Swaps in a minibinder against a cupin domain-containing protein

A phenylalanine on a strand of the target, a cupin domain-containing protein from Pseudomonadota, met both the first helix and the C-terminal tail of a 64-residue minibinder. All structures and binding effects described here were computed, and none was measured.

Target: MDDRLSTFIDEADAYAQCEAAGYTAHKFDFPAEENEAHWHDFDSLTFVTSGVLTIFDVEKGTSYACGAGTKIIGQKGFAHREKSDGFSAIIGFAEDPATLTQPINKPLPVTL

Starting binder: SPPTPRERAALDLVAQVWAHDRPRDPEEVRAEVAERIRGSPRAERMLERMLEQMARGEPVEFHV

Structure prediction before any mutation:
Amino acid sequence: MDDRLSTFIDEADAYAQCEAAGYTAHKFDFPAEENEAHWHDFDSLTFVTSGVLTIFDVEKGTSYACGAGTKIIGQKGFAHREKSDGFSAIIGFAEDPATLTQPINKPLPVTL
Amino acid sequence: SPPTPRERAALDLVAQVWAHDRPRDPEEVRAEVAERIRGSPRAERMLERMLEQMARGEPVEFHV
């Protein structure tokens, strides 16, 4: 049932997967952070390239430690929370990121 | 078509600035990145859209 996780080979593969899906992809560096549960109103793919991003699935009550080489499928409406000591990722967006409506991290409950 | 390595670096720079969670003066942002994205039309267009968000008073805050 938990099919949100997959793998990728390297940065070139991550960008290629995003291109094949028609997603706009960029590489980001994130500082150490633990955030509150939230959701997005867009689909995304997160390819962890360094560090470890821990994703907490709010609805299932489970968590995943996602190190380099982990692909995370961010389906719109997925309620989750993150924690890391700093990580980098390539993130593919189904929409142009500069056109997304703020706040990007929307509070619960999910209102798709 | 996929961006070249130079274009990708320029796009990633703009994306990193876009994700910043502090309000910024659009002219300061433009001055900071202009030379580093020069000659990268896709990055220039992305920067302009980001600056339009800022002009509407909508600070961008991105976390996964």

That phenylalanine was the target's Phe28. Each round modified the incumbent, the best design up to that point.

In round 1, p.Ala19Ile was predicted to be favorable for binding and was kept. In the loop after the binder's first helix, alanine had touched only target Phe28. Isoleucine also reached Phe30, probably covering the aromatic pair better with its larger nonpolar side chain. The binder's tail gained hydrogen bonds to target Asn35 and Asn105.

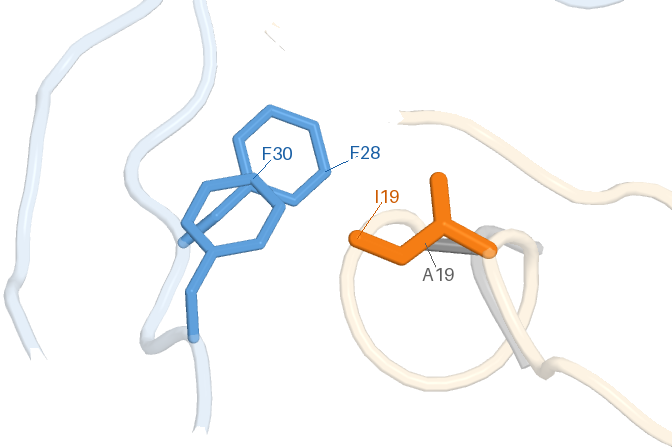
The p.Ala19Ile swap, with the old side chain gray, the new one orange, and target Phe28 and Phe30 blue. Each close-up shows one of several predicted models, with close polar atoms joined by dashes; the text follows the consensus of the predictions, so the two can differ.

The predicted change in binding for p.Leu11Phe, in round 2, was a large decrease. This first-helix leucine had only grazed target His26, and the variant could not be placed reliably. A rigid ring may have been too bulky there.

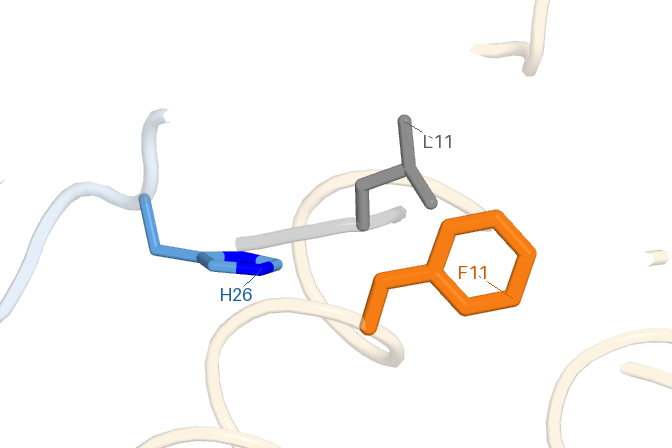
The p.Leu11Phe swap beside target His26.

With p.Arg8Met in round 3, the modelled grip on the target loosened sharply. Arginine, early in the first helix, had rested against target Tyr15, while methionine gave no dependable pose. The tyrosine ring may have favored arginine's flat, charged tip.

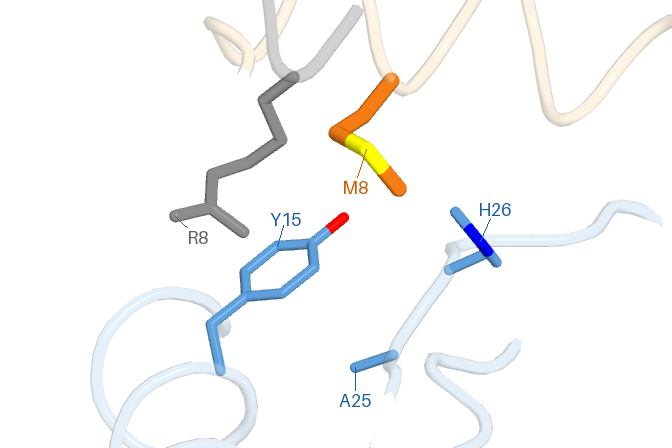
The p.Arg8Met variant laid onto the earlier pose, with target Tyr15, Ala25 and His26.

The p.Val64Thr variant of round 4 was expected to bind far more weakly than the incumbent. The terminal valine had nestled among target Phe30, Thr46, Leu53 and Phe87, its backbone hydrogen bonding to His40, His80 and Glu82. Threonine retained only the Phe30 contact. Since the two are similar in shape, the likely cost was a hydroxyl in a largely nonpolar pocket.

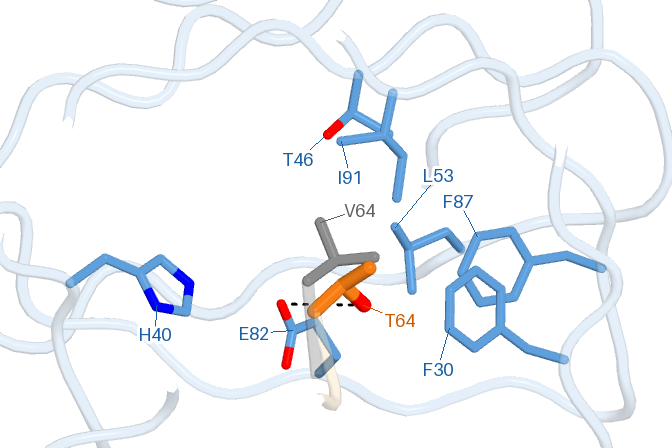
The p.Val64Thr swap among target Phe30, Thr46, Leu53 and Phe87.

In round 5, the p.Asp12Glu/p.Ala15Trp/p.His63Gln variant lost much of its predicted affinity. The binder's Asp12 had hydrogen bonded to target Tyr15, His26 and the Lys27 backbone, and its Ala15 had lain against target His26 and Phe28. Its His63 had bonded to target Glu33 and Asn35. No trustworthy pose emerged, and this round could not separate the swaps.

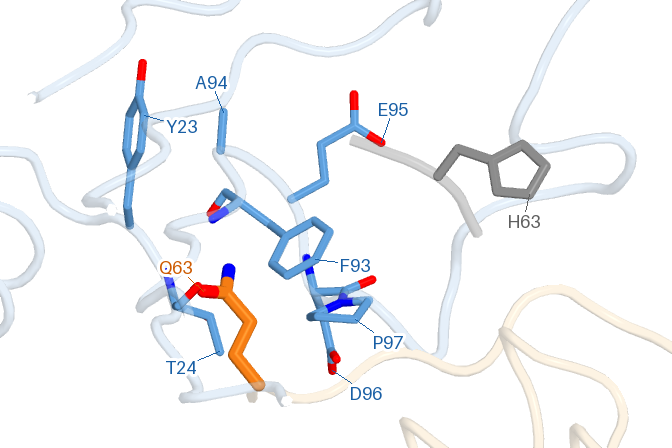
The p.His63Gln swap, its variant laid onto the earlier pose, near target Tyr23, Phe93 and Asp96.

For computed binding, p.Met46Trp/p.Phe62Pro/p.His63Arg in round 6 was very harmful. Met46, in the binder's third helix, had touched target His26, while the tail's Phe62, next to His63, had sat among target Phe30, His40, Ile91, Phe93 and Ile104. Proline removed that ring and restricted the backbone, a plausible cause, although the pose was uncertain and the swap was not isolated.

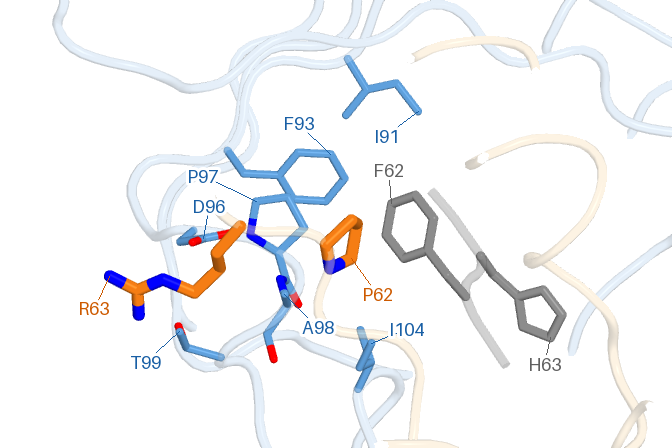
The p.Phe62Pro/p.His63Arg swaps laid onto the earlier pose, near target Ile91, Phe93 and Ile104.

In round 7, p.Asp12Trp was predicted to be strongly unfavorable for binding. No convincing complex formed in the model. A bulky indole presumably could not replace the small carboxylate's hydrogen bonds around target Tyr15, His26 and Lys27.

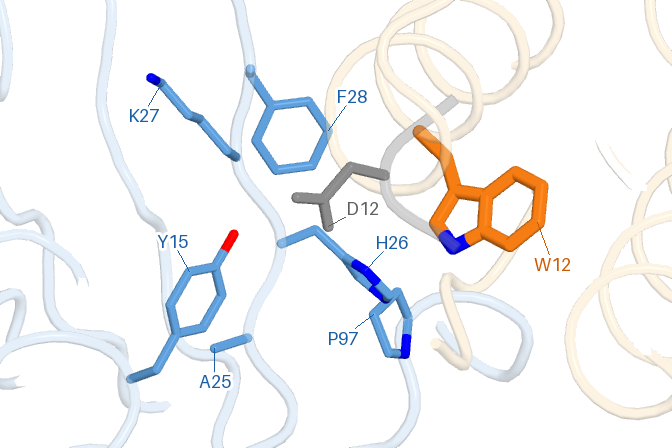
The p.Asp12Trp variant laid onto the earlier pose, with target Tyr15, His26 and Lys27.

For p.Asp12Glu alone, in round 8, the computed change in binding was a steep decrease. Glutamate preserved the charge and added just one methylene, yet the pose became unreliable. The polar contacts at this position apparently depended on aspartate's shorter reach.

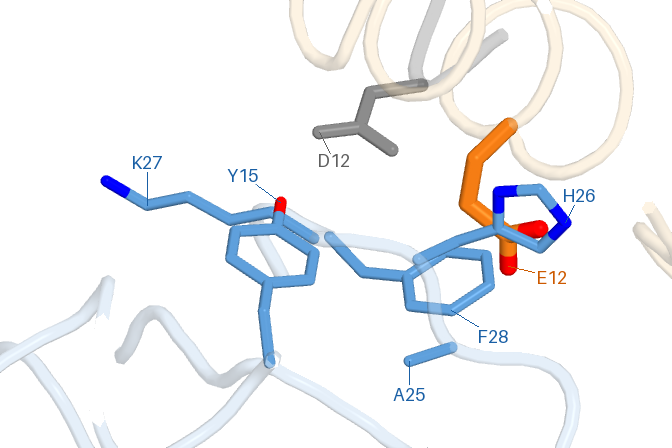
The p.Asp12Glu variant overlaid on the earlier pose, with target Tyr15, His26 and Lys27.

The predicted grip of p.Ala15Arg, in round 9, loosened greatly. Alanine's methyl had fitted where the first helix crossed target His26 and Phe28. The variant's placement was uncertain, but a long, charged side chain probably had no room there.

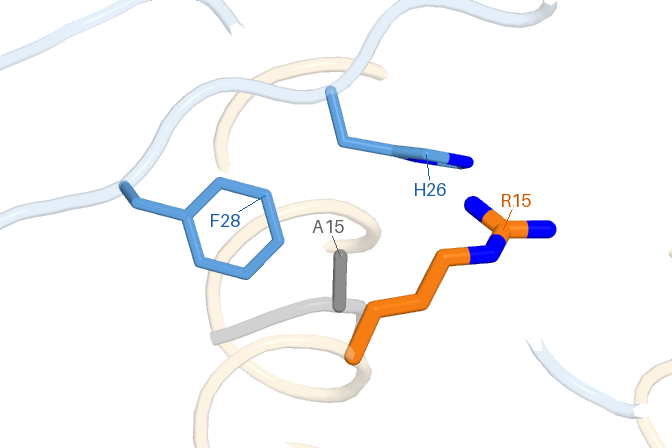
The p.Ala15Arg swap beside target His26 and Phe28.

Round 10's p.Ile19Ser variant was expected to show much weaker binding than the incumbent. It yielded no reliable pose. Small, polar serine presumably covered target Phe28 and Phe30 poorly, consistent with isoleucine's earlier advantage over alanine.

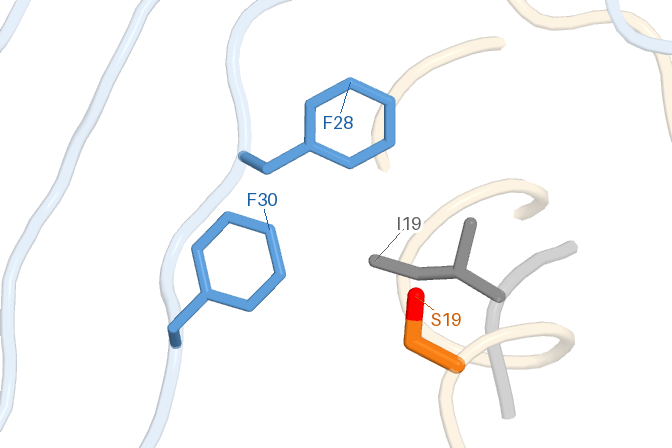
The p.Ile19Ser variant laid onto the earlier pose, with target Phe28 and Phe30.

In round 11, the p.Met46Phe variant gained predicted affinity and became the incumbent. Methionine had leaned on target His26, whereas phenylalanine met Pro97 and Ala98, a nonpolar surface that likely suited a flat ring. The binder's Trp18 gained contact with target Phe28 and Phe93, and its Arg49 bonded to the target's Ala98 backbone, although its Asp12 lost the hydrogen bond to target Tyr15.

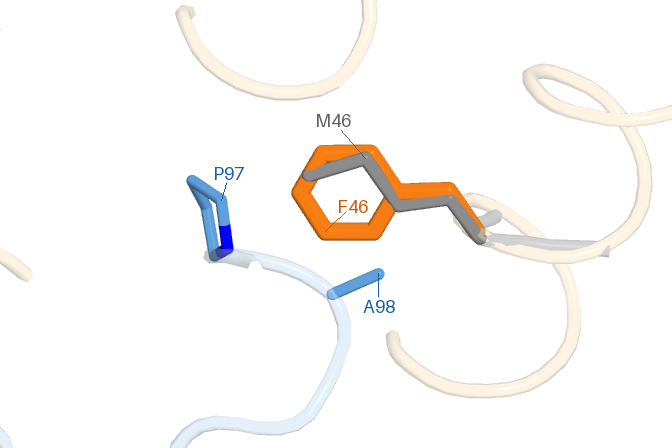
The p.Met46Phe swap, with the old binder laid onto the new pose, beside target Pro97 and Ala98.

For modelled binding, p.Val60Pro in round 12 was harmful. This tail valine had brushed target Gln102, and proline brushed Ile104 as well. Nearby, binder Pro59 lost contact with target Pro103, and binder His63 with target His38, suggesting that a stiffer backbone disturbed the tail's fit.

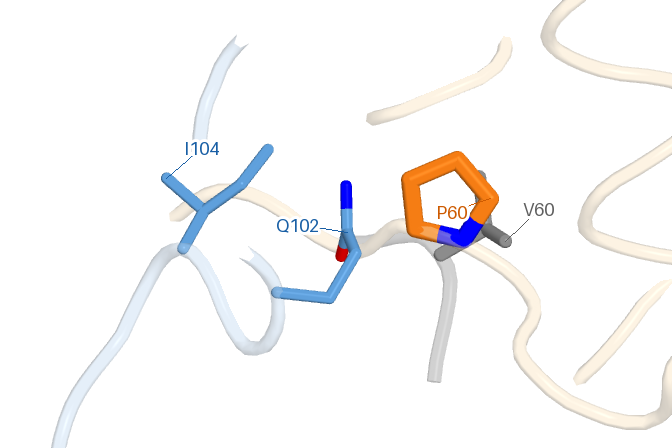
The p.Val60Pro swap beside target Gln102 and Ile104.

In round 13, p.His63Arg was computed to be highly unfavorable for binding. Histidine had hydrogen bonded to target Asn35 and, through its backbone, to His40 and Asn105. Arginine exchanged these for a salt bridge with target Glu33, which apparently could not make up for the bonds that had held the tail.

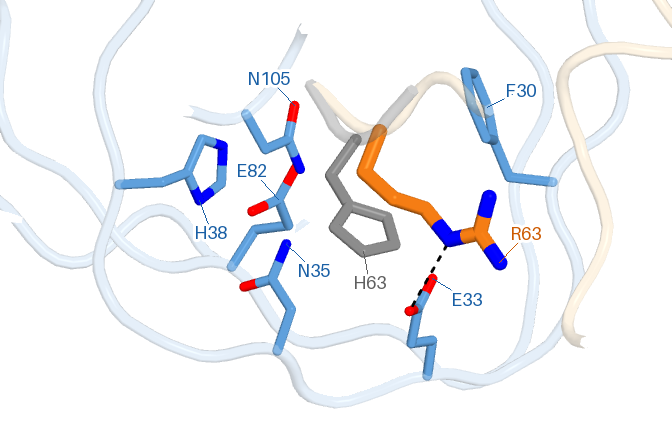
The p.His63Arg swap among target Glu33, Asn35, His38 and Asn105.

The predicted change in binding for p.Ala9Glu/p.Met50Leu/p.Ala55Glu, in round 14, was an increase, and all three swaps were carried forward. These positions in the first and third helices made no consistent target contact before or after. Binder Asp12 regained packing against target Lys27, but the contacts did not explain the gain, and no single swap could be credited.

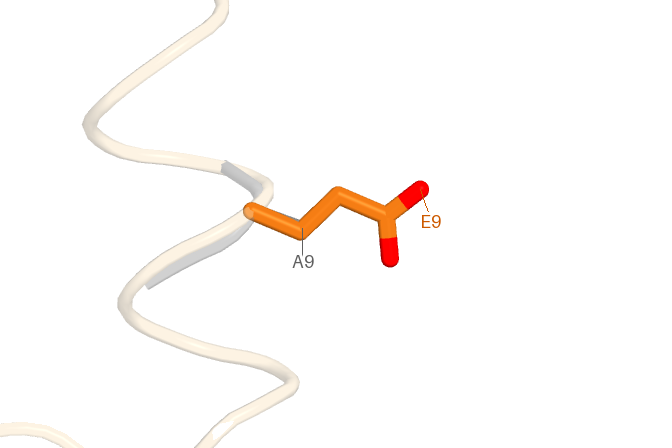
The p.Ala9Glu swap, with no target residue close enough to be drawn.

With p.Arg8Phe/p.Trp18His/p.Val64Leu in round 15, the modelled grip loosened drastically. The original residues had contacted, respectively, target Tyr15, the nonpolar patch around Phe93 and Pro97, and the pocket lined by Leu53 and Phe87. Leucine may have crowded that pocket, but with three swaps and no credible pose, the cause stayed open.

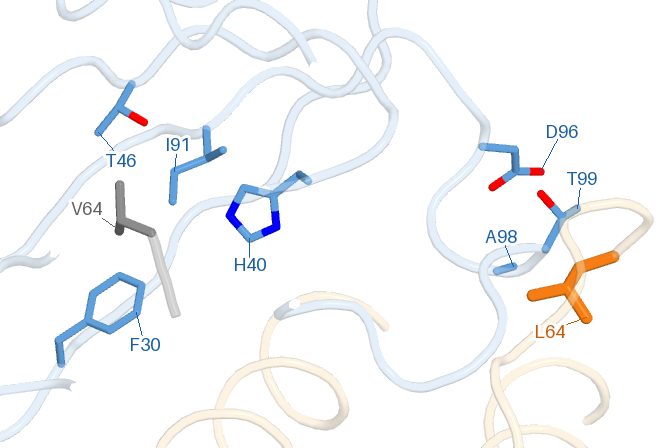
The p.Val64Leu swap, its variant laid onto the earlier pose, near target Phe30, His40 and Thr46.

The p.Trp18Met variant of round 16 was expected to bind more strongly than the incumbent, and replaced it. Late in the first helix, tryptophan had touched target Phe28, Phe93, Pro97, Leu100 and Ile104, while methionine retained only Phe28. However, binder Arg49 now rested on target Ala98, and binder Gln53 hydrogen bonded to target Gln102. The slimmer, flexible side chain may have let the third helix settle better.

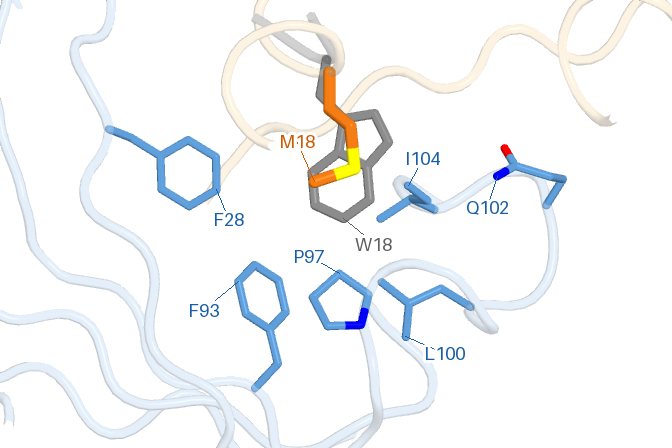
The p.Trp18Met swap among target Phe28, Phe93, Pro97, Leu100, Gln102 and Ile104.

In round 17, the p.Val64Arg variant lost predicted affinity heavily. Arginine found no lasting contact, the binder shifted, and its Met18 and Gln53 lost their holds on target Phe28 and Gln102. As threonine had suggested, the terminal pocket seemed to need a compact, nonpolar occupant.

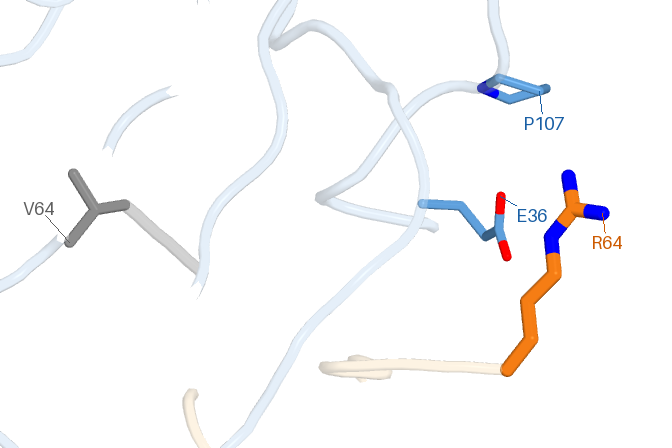
The p.Val64Arg swap, with the old binder laid onto the new pose, near target Glu36 and Pro107.

The best design was therefore that of round 16, carrying p.Ala9Glu/p.Trp18Met/p.Ala19Ile/p.Met46Phe/p.Met50Leu/p.Ala55Glu. It was predicted to bind far better than the starting binder, with a confidently modelled interface.

Final binder: SPPTPREREALDLVAQVMIHDRPRDPEEVRAEVAERIRGSPRAERFLERLLEQMERGEPVEFHV

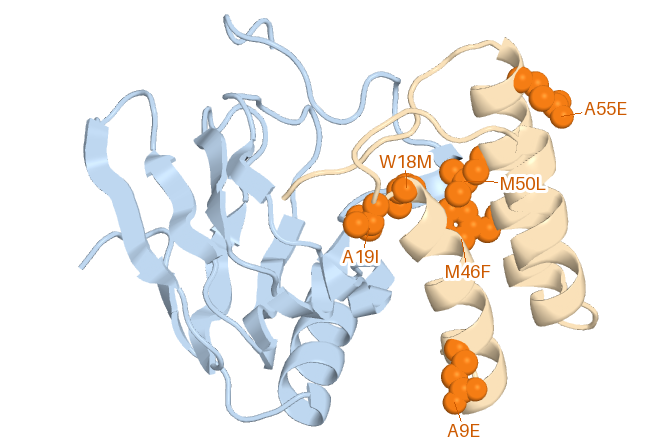
The final complex, with the target pale blue, the binder pale orange and the side chains that differ from the start as orange spheres.

Overall, the predictions favored a binder anchored through its first helix and tail, with support from the third helix. Along the first helix, they favored arginine at 8 against target Tyr15, a short carboxylate at 12 for target His26 and Lys27, and a small residue at 15. They preferred methionine to tryptophan at 18, a branched nonpolar side chain at 19 over target Phe28 and Phe30, and phenylalanine at 46 against target Pro97 and Ala98. In the tail, the favored residues were a hydrogen-bonding histidine at 63 and a compact valine at 64, alongside an aromatic ring at 62 that was never tested alone. The predictions argued against extra bulk at binder positions 11, 12 and 15, methionine at 8, proline at 60, arginine at 63 even with a new salt bridge, and polar side chains at 19 or 64.